Designing a minibinder against a THAP4-like beta-barrel

The surface this binder covers is a patchwork of strands and neighbouring loops, with both greasy and charged side chains. It belongs to a THAP4-like heme-binding beta-barrel domain-containing protein from Chironomus, possibly just one domain of it. The binder has 65 residues in three helices. Every structure and every change in binding here is predicted, not measured.

Target sequence: MHSFLKKLLGTWKSVEAIGKYPTIKNFAYNEELVFEERGQPLLIYKAITNIGGVTKHCESGFIRANAQNNKAFTNEAHNFGLSVVMEGEISENKMTLESKELGRLSVGKEPFVTKIAKIYELSSDDTLIITTDMATTSTEMTNHLIVTYKKENV

Starting binder: GEEERRRLGEDLQRAFEAHAASKTDEDAAKLVDAAQAILDGDEKDEDVRRFLKRVVFVLKMSMQL

The two are predicted to dock like this:
Amino acid sequence: MHSFLKKLLGTWKSVEAIGKYPTIKNFAYNEELVFEERGQPLLIYKAITNIGGVTKHCESGFIRANAQNNKAFTNEAHNFGLSVVMEGEISENKMTLESKELGRLSVGKEPFVTKIAKIYELSSDDTLIITTDMATTSTEMTNHLIVTYKKENV
Amino acid sequence: GEEERRRLGEDLQRAFEAHAASKTDEDAAKLVDAAQAILDGDEKDEDVRRFLKRVVFVLKMSMQL
Repeated sequence: MHSFLKKLLGTWKSVEAIGKYPTIKNFAYNEELVFEERGQPLLIYKAITNIGGVTKHCESGFIRANAQNNKAFTNEAHNFGLSVVMEGEISENKMTLESKELGRLSVGKEPFVTKIAKIYELSSDDTLIITTDMATTSTEMTNHLIVTYKKENV
Repeated sequence: GEEERRRLGEDLQRAFEAHAASKTDEDAAKLVDAAQAILDGDEKDEDVRRFLKRVVFVLKMSMQL
């Protein structure tokens, strides 16, 4: 398994930007990422986001890499009905991905996702930054969703 | 200004508490509105802006269920 993927193994928790507003107290936002391996040269991952004690977003998928050419590949499913195949490049501390194929559940509602790009970057062994850009049928691709995670000690 | 930022922060806190209590899409939409009002105002702290953008995105996508 590619060395970058090995570094992701375990549990990561989002770091919140709280305390800027004096009236914001005990703001319950959390996001947890879990990356596992089961003896195959790939990661199995889950991500869960809670706001106010309510689960709002879930995603799950597989992450693969080819160390010979430093290419990365994912297939993901999201609770809002998106399925996406992503491809890109991988290095020692960074993985960049963009959507190649997207599908959706027919029960889903607009706006529909039309493009996703993600950047995984390890700024240290215990700090992960994920940047997500997403376009929909009503919005253009923007570089707005940056989240920092800290690795939970095991 | 300062009074407006304080008022917007109080609105955000109330909207968060209301959504946490009710867990309804109606209160999620009000929370989106409160967060977006700060983003549309004069907030310059990038960490705060990133956090509020993530909150708005997550809530909007959850309302598509």

Each round edits the incumbent, the best design so far, and is judged against it.

Round 1. Would ordering T24S, K44E and F51N together give a better binder? Result: Yes, a better binder is predicted. In the third helix, Phe51 rests against target Glu16, Phe27 and Tyr29. Asn51 keeps Tyr29, nestles against target Ala17 and Ile18, and hydrogen-bonds to their backbone, which a phenyl ring cannot do. Binder loop positions 24 and 44 make no lasting contact before or after. Asn51 is the plausible cause, though this round cannot separate the edits. All three are carried forward.

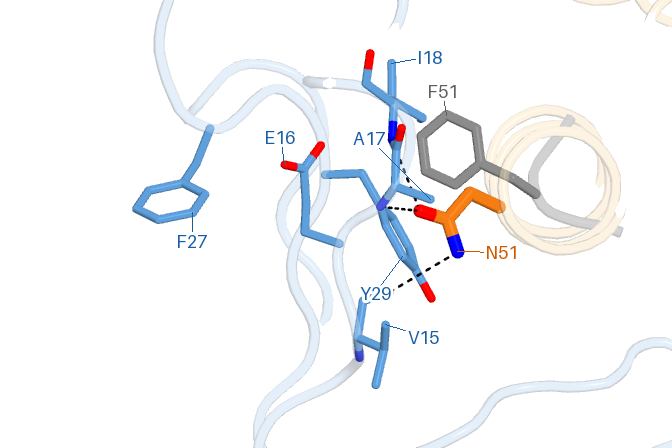
F51N beside target Ala17, Ile18, Phe27 and Tyr29, with the old side chain gray, the new one orange and target residues blue. Here and below, any dashes link polar atoms that lie close in one sampled model; the discussion ignores those that don't recur across predictions.

Round 2. Can you tell whether M61Y helps or damages the interface? Result: Predicted binding suffers badly. Met61, late in the third helix, lies against target Phe80. Tyr61 also reaches target His57, Val113 and Met134, but farther away binder Val48 and Arg50 lose their hold on target Ala17 and Ile146. The rigid ring may shift the helix where flexible methionine fits comfortably. Met61 stays.

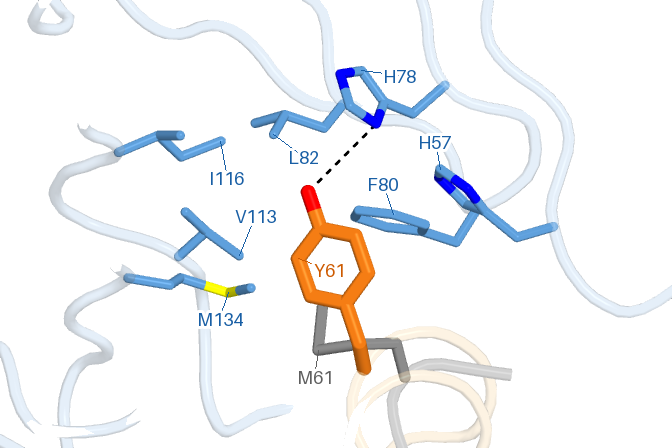
M61Y with target His57, Phe80, Val113 and Met134.

Round 3. What is the verdict on R6N, K23R and V48A? Result: Detrimental, by prediction. Binder position 6, in the first helix, only grazes the target either way. In the following loop, Lys23 leans on target Val54, whereas Arg23 brings its positive charge near the like-charged target Lys56. In the third helix, shrinking Val48 to alanine gives up packing on target Ala17. Repulsion and lost packing could both contribute, and the edits are dropped.

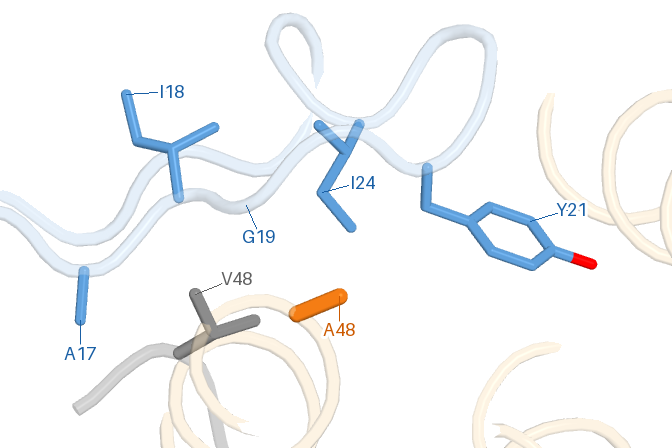
V48A with target Ala17, Ile18, Gly19, Tyr21 and Ile24.

Round 4. Would R50M make the binder better? Result: Probably not; it looks worse in the prediction. Arg50 and Met50 both reach from the third helix to target Ile146, so the greasier side chain finds no new partner. Meanwhile binder Asp45 loses its salt bridge to target Lys20, and Val48 leaves target Ala17. The start of the helix may be less well seated. The incumbent stands.

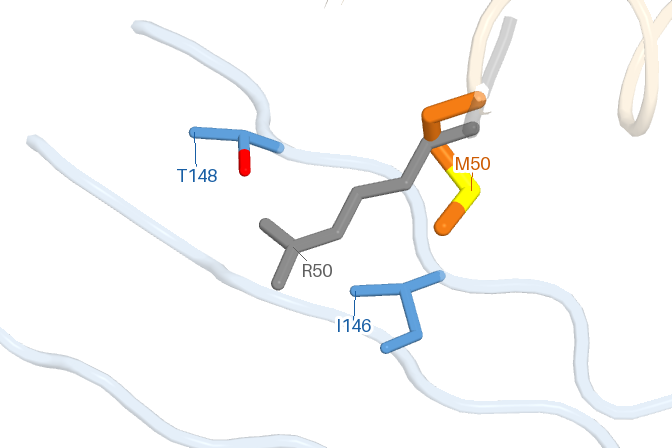
R50M with target Ile146 and Thr148.

Round 5. Would ordering R50N improve on the incumbent? Result: Yes, it is predicted to bind better. Asn50 touches target Ile146 just as Arg50 does, so the contacts do not explain the gain. Given methionine's showing, a short, neutral, polar side chain may suit this spot better than a long one. R50N joins the incumbent.

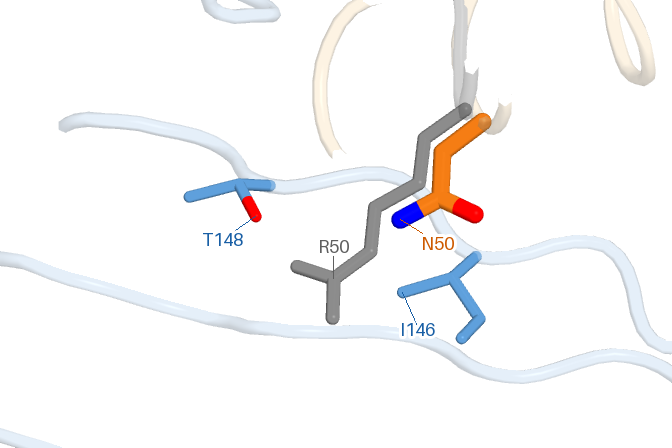
R50N with target Ile146 and Thr148.

Round 6. Can you tell how N50F affects the interface? Result: Binding is expected to suffer greatly. Target Ile146 is again the partner before and after, leaving the loss unexplained by contacts. One reading is that position 50 stays partly exposed to water, where a large hydrophobic group is poorly accommodated despite its hydrophobic neighbour. Asn50 remains.

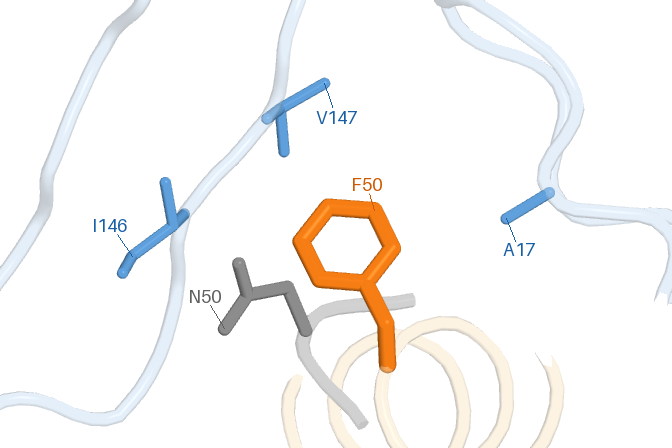
N50F with target Ala17, Ile146 and Val147.

Round 7. What is the verdict on L12K? Result: Strongly detrimental in the model. Leu12, in the first helix, packs against target Ile24, while Lys12 finds no stable partner. Nearby, binder Arg5 comes away from target Tyr21 and Pro22, and Gly9 loses a backbone hydrogen bond to target Thr23. A charge in this greasy spot seems to loosen the helix from the target loop. Leu12 is kept.

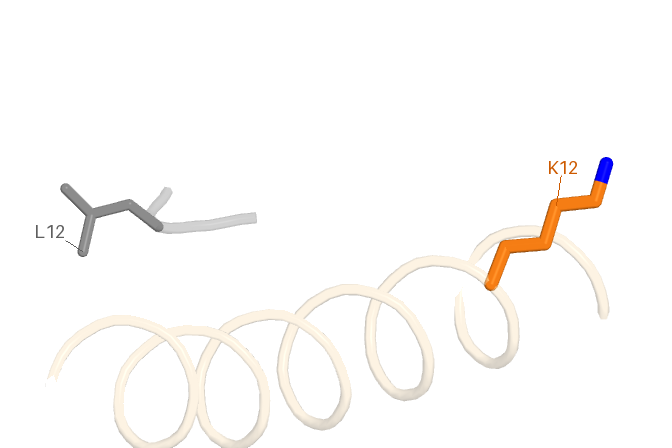
L12K, with the old binder laid onto the new pose and no target residue close enough to be drawn.

Round 8. Would F16L make the binder better? Result: Probably not; predicted binding looks about the same. Phe16 spreads from the first helix over target Asn26, Phe27, Ala28 and Gly52, and the smaller Leu16 retains only Ala28. Elsewhere binder Glu43 gains a hydrogen bond to target Tyr21, which might compensate, or the ring may matter less than its reach suggests. The incumbent keeps Phe16.

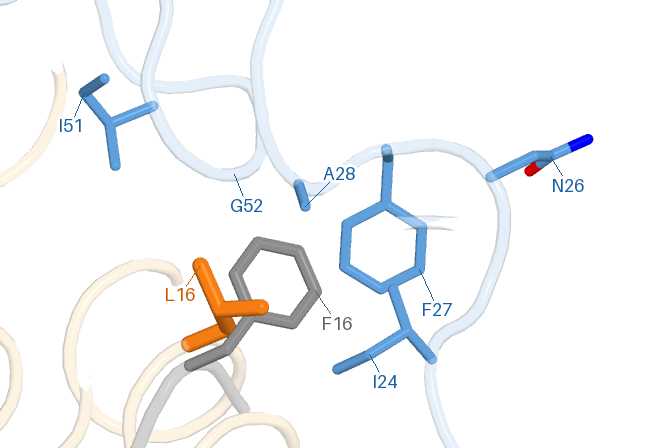
F16L with target Asn26, Phe27, Ala28 and Gly52.

Round 9. Would ordering F57W give a better binder? Result: Yes, the prediction is a better binder. Phe57, in the third helix, sits on target Met134 and Leu145. Trp57 keeps both and extends to target His57 and Phe80, while binder Gln64 gains a hydrogen bond to the backbone of target Pro111. The larger ring system appears to fill this mostly hydrophobic patch more completely. F57W is carried forward.

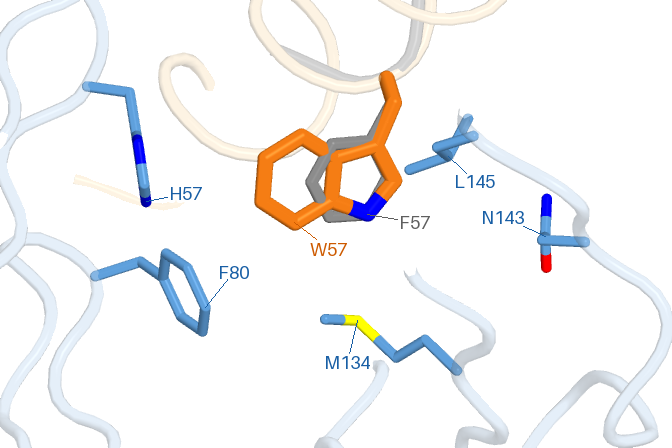
F57W with target His57, Phe80, Met134 and Leu145.

Round 10. Can you tell whether F16Y, N51F and W57F together help or damage the interface? Result: Binding likely suffers, according to the model. Tyr16 keeps most of phenylalanine's packing and adds a hydrogen bond to the backbone of target Ala28. However, Phe51 gives up the bond to target Ala17, and Phe57 falls short of target His57 and Phe80. These reversals could account for the loss, so tyrosine's own effect is unknown. None is kept.

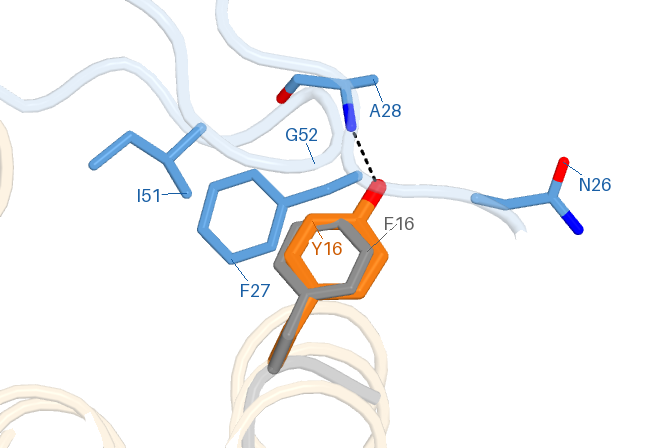
F16Y with target Asn26, Phe27, Ala28, Ile51 and Gly52.

Round 11. What is the verdict on N51F alone? Result: Predicted to be detrimental. Phe51 lies against target Glu16, Ile18, Phe27 and Tyr29, but cannot replace asparagine's hydrogen bond to the Ala17 backbone. This isolates position 51 and supports crediting Asn51 with at least part of the gain in round 1. The exposed target backbone seems to prefer a polar partner to extra greasy surface. Asn51 stays.

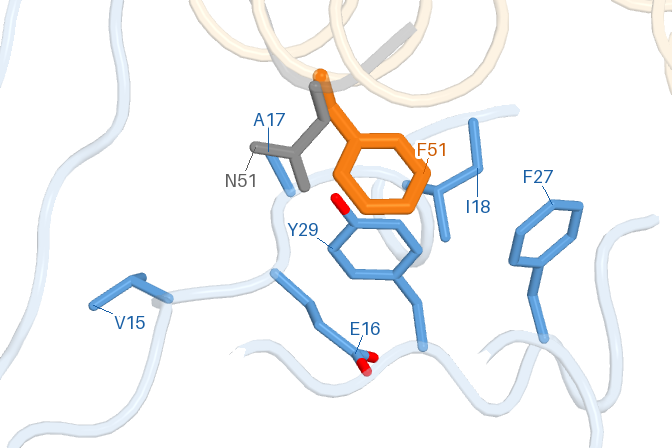
N51F with target Glu16, Ala17, Ile18, Phe27 and Tyr29.

Round 12. Would Q13L, N50I and N51F make the binder better? Result: Probably not; the modelled binding looks far worse. In the first helix, Leu13 trades glutamine's hydrogen bonds to the backbone of target Lys25 and Asn26 for packing on Thr23 and Ile24. Ile50 still touches target Ile146, and Phe51 again forfeits the Ala17 bond. Each edit replaces an amide with a hydrophobic group, but their shares of the loss cannot be separated. The incumbent is unchanged.

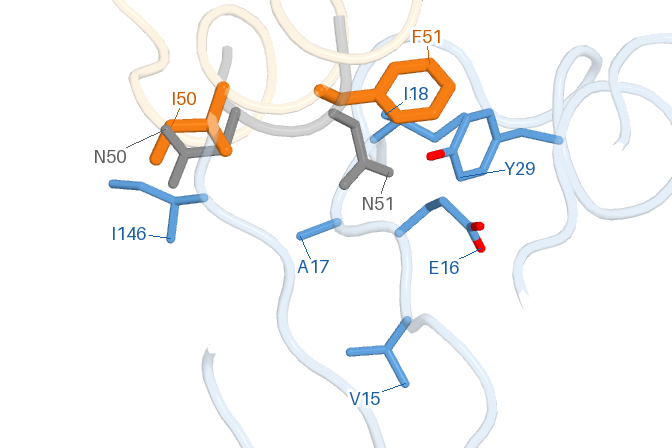
N51F and N50I with target Ala17, Ile18, Tyr29 and Ile146.

Round 13. Would ordering Q13W give a better binder? Result: No, a worse one is predicted. Trp13 lies along target Thr23, Ile24 and Lys25 without making the backbone hydrogen bonds of Gln13. Binder Arg5 and Arg6 also slip off target Pro22 and Thr23. As with leucine, packing seems a poor substitute for an amide that satisfies the loop's backbone. Gln13 remains.

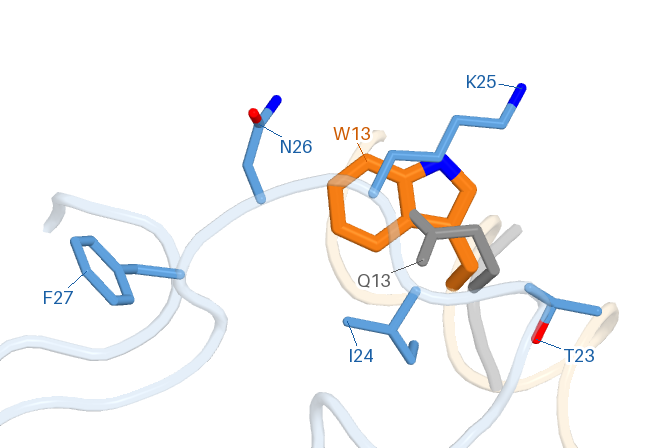
Q13W with target Thr23, Ile24, Lys25 and Asn26.

Round 14. Can you tell how R54Q affects the interface? Result: Binding is predicted to suffer. Arg54, midway along the third helix, lies across target Tyr29 and Val147 and forms a salt bridge with target Glu31. Gln54 keeps Tyr29 and Val147 and adds target Leu145, but is shorter and uncharged. Losing the charge pair is the likeliest explanation. Arg54 is kept.

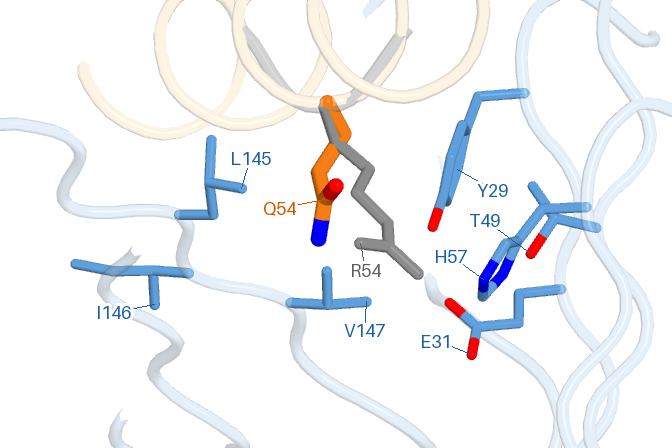
R54Q with target Tyr29, Glu31, Leu145 and Val147.

Round 15. What is the verdict on F16M, L59D and L65M? Result: Computed to be detrimental. Met16, like leucine earlier, holds only target Ala28. In the third helix, Asp59 gains a salt bridge to target Lys56 but abandons Leu59's packing on target Ile51. At the binder's tip, Met65 settles onto target Asn79 and Phe80, which Leu65 only brushes. The new charge pair may not repay the lost hydrophobic cover, though no edit is tested alone. All are discarded.

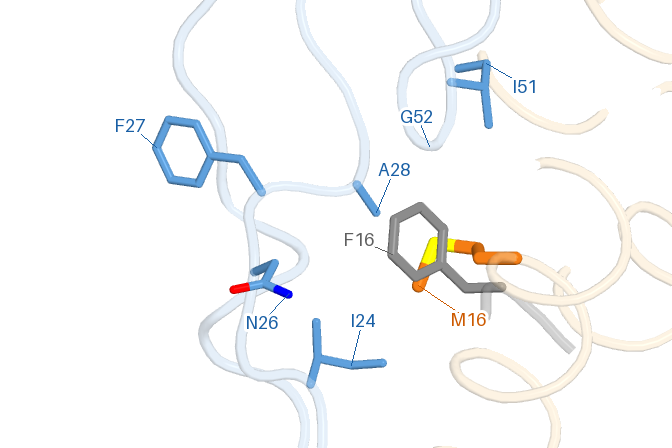
F16M with target Asn26, Phe27, Ala28, Ile51 and Gly52.

Round 16. Would K23R, L31D and V55Q make the binder better? Result: Probably not; it looks far worse, and the model cannot place the binder reliably. In the incumbent, Lys23 touches target Val54, Leu31 in the second helix rests on target Phe27, and Val55 in the third meets target Phe27, Tyr29 and Ile51. The new contacts cannot be read, but an acid and an amide plausibly disrupt this hydrophobic cluster. The incumbent stands.

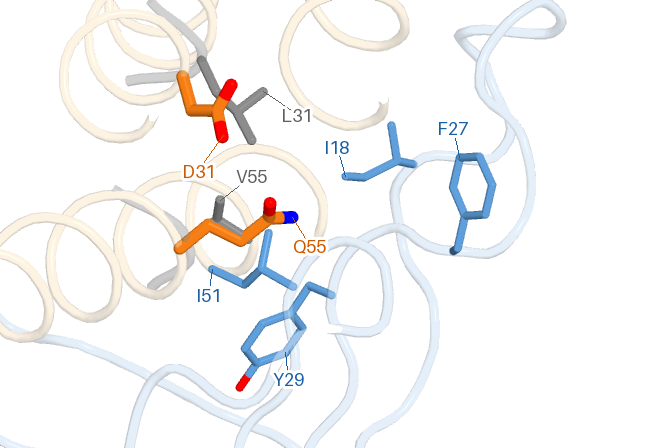
V55Q and L31D with target Ile18, Phe27, Tyr29 and Ile51.

Round 17. Would ordering L31S, L52F and Q64H give a better binder? Result: No, the predicted binder is worse. Ser31 no longer reaches target Phe27. In the third helix, Phe52 keeps leucine's contact with target Ile18 and adds Tyr21. His64 exchanges glutamine's hydrogen bond to the backbone of target Pro111 for bonds to the backbone of Lys109 and Glu110. Uncovering Phe27 would fit the previous round, but the blame cannot be assigned. These edits are dropped.

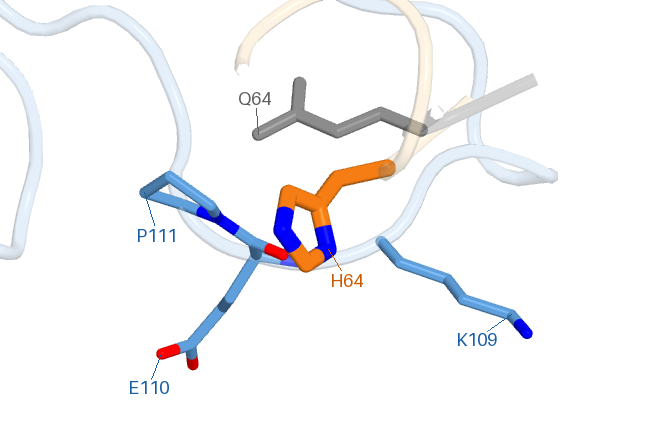
Q64H with target Lys109, Glu110 and Pro111.

The best design overall comes from round 9 and carries T24S, K44E, R50N, F51N and F57W. Its modelled interface is confident, and it is predicted to bind far better than the starting design.

Final binder: GEEERRRLGEDLQRAFEAHAASKSDEDAAKLVDAAQAILDGDEEDEDVRNNLKRVVWVLKMSMQL

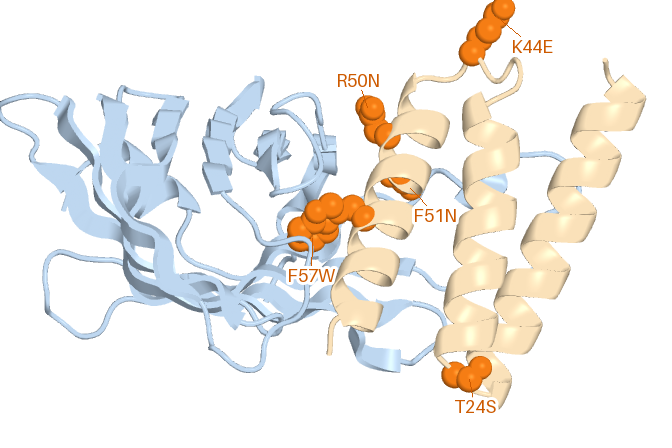
The whole final complex, with the target pale blue, the binder pale orange and the side chains that differ from the start as orange spheres.

What does this target want from a binder? The predictions favor hydrophobic side chains fitted to particular patches: tryptophan at binder position 57 over target His57, Phe80, Met134 and Leu145, methionine at 61 beside target Phe80, and leucine at 12 against target Ile24. Binder Leu31, Val55 and Leu59 cover target Phe27 and Ile51 and look worth keeping, although they are changed only in combinations. Binder position 16 accepts phenylalanine or leucine.

Around these patches, the predictions favor polar partners: binder Gln13 for the backbone of target Lys25 and Asn26, Asn51 for the backbone of target Ala17, and Arg54 for target Glu31. At binder position 50, a small amide fares best of the side chains tried. They disfavor hydrophobic replacements at binder positions 13, 50 and 51, tyrosine at 61, lysine at 12 and loss of the charge at 54, even where such an edit touches more of the target.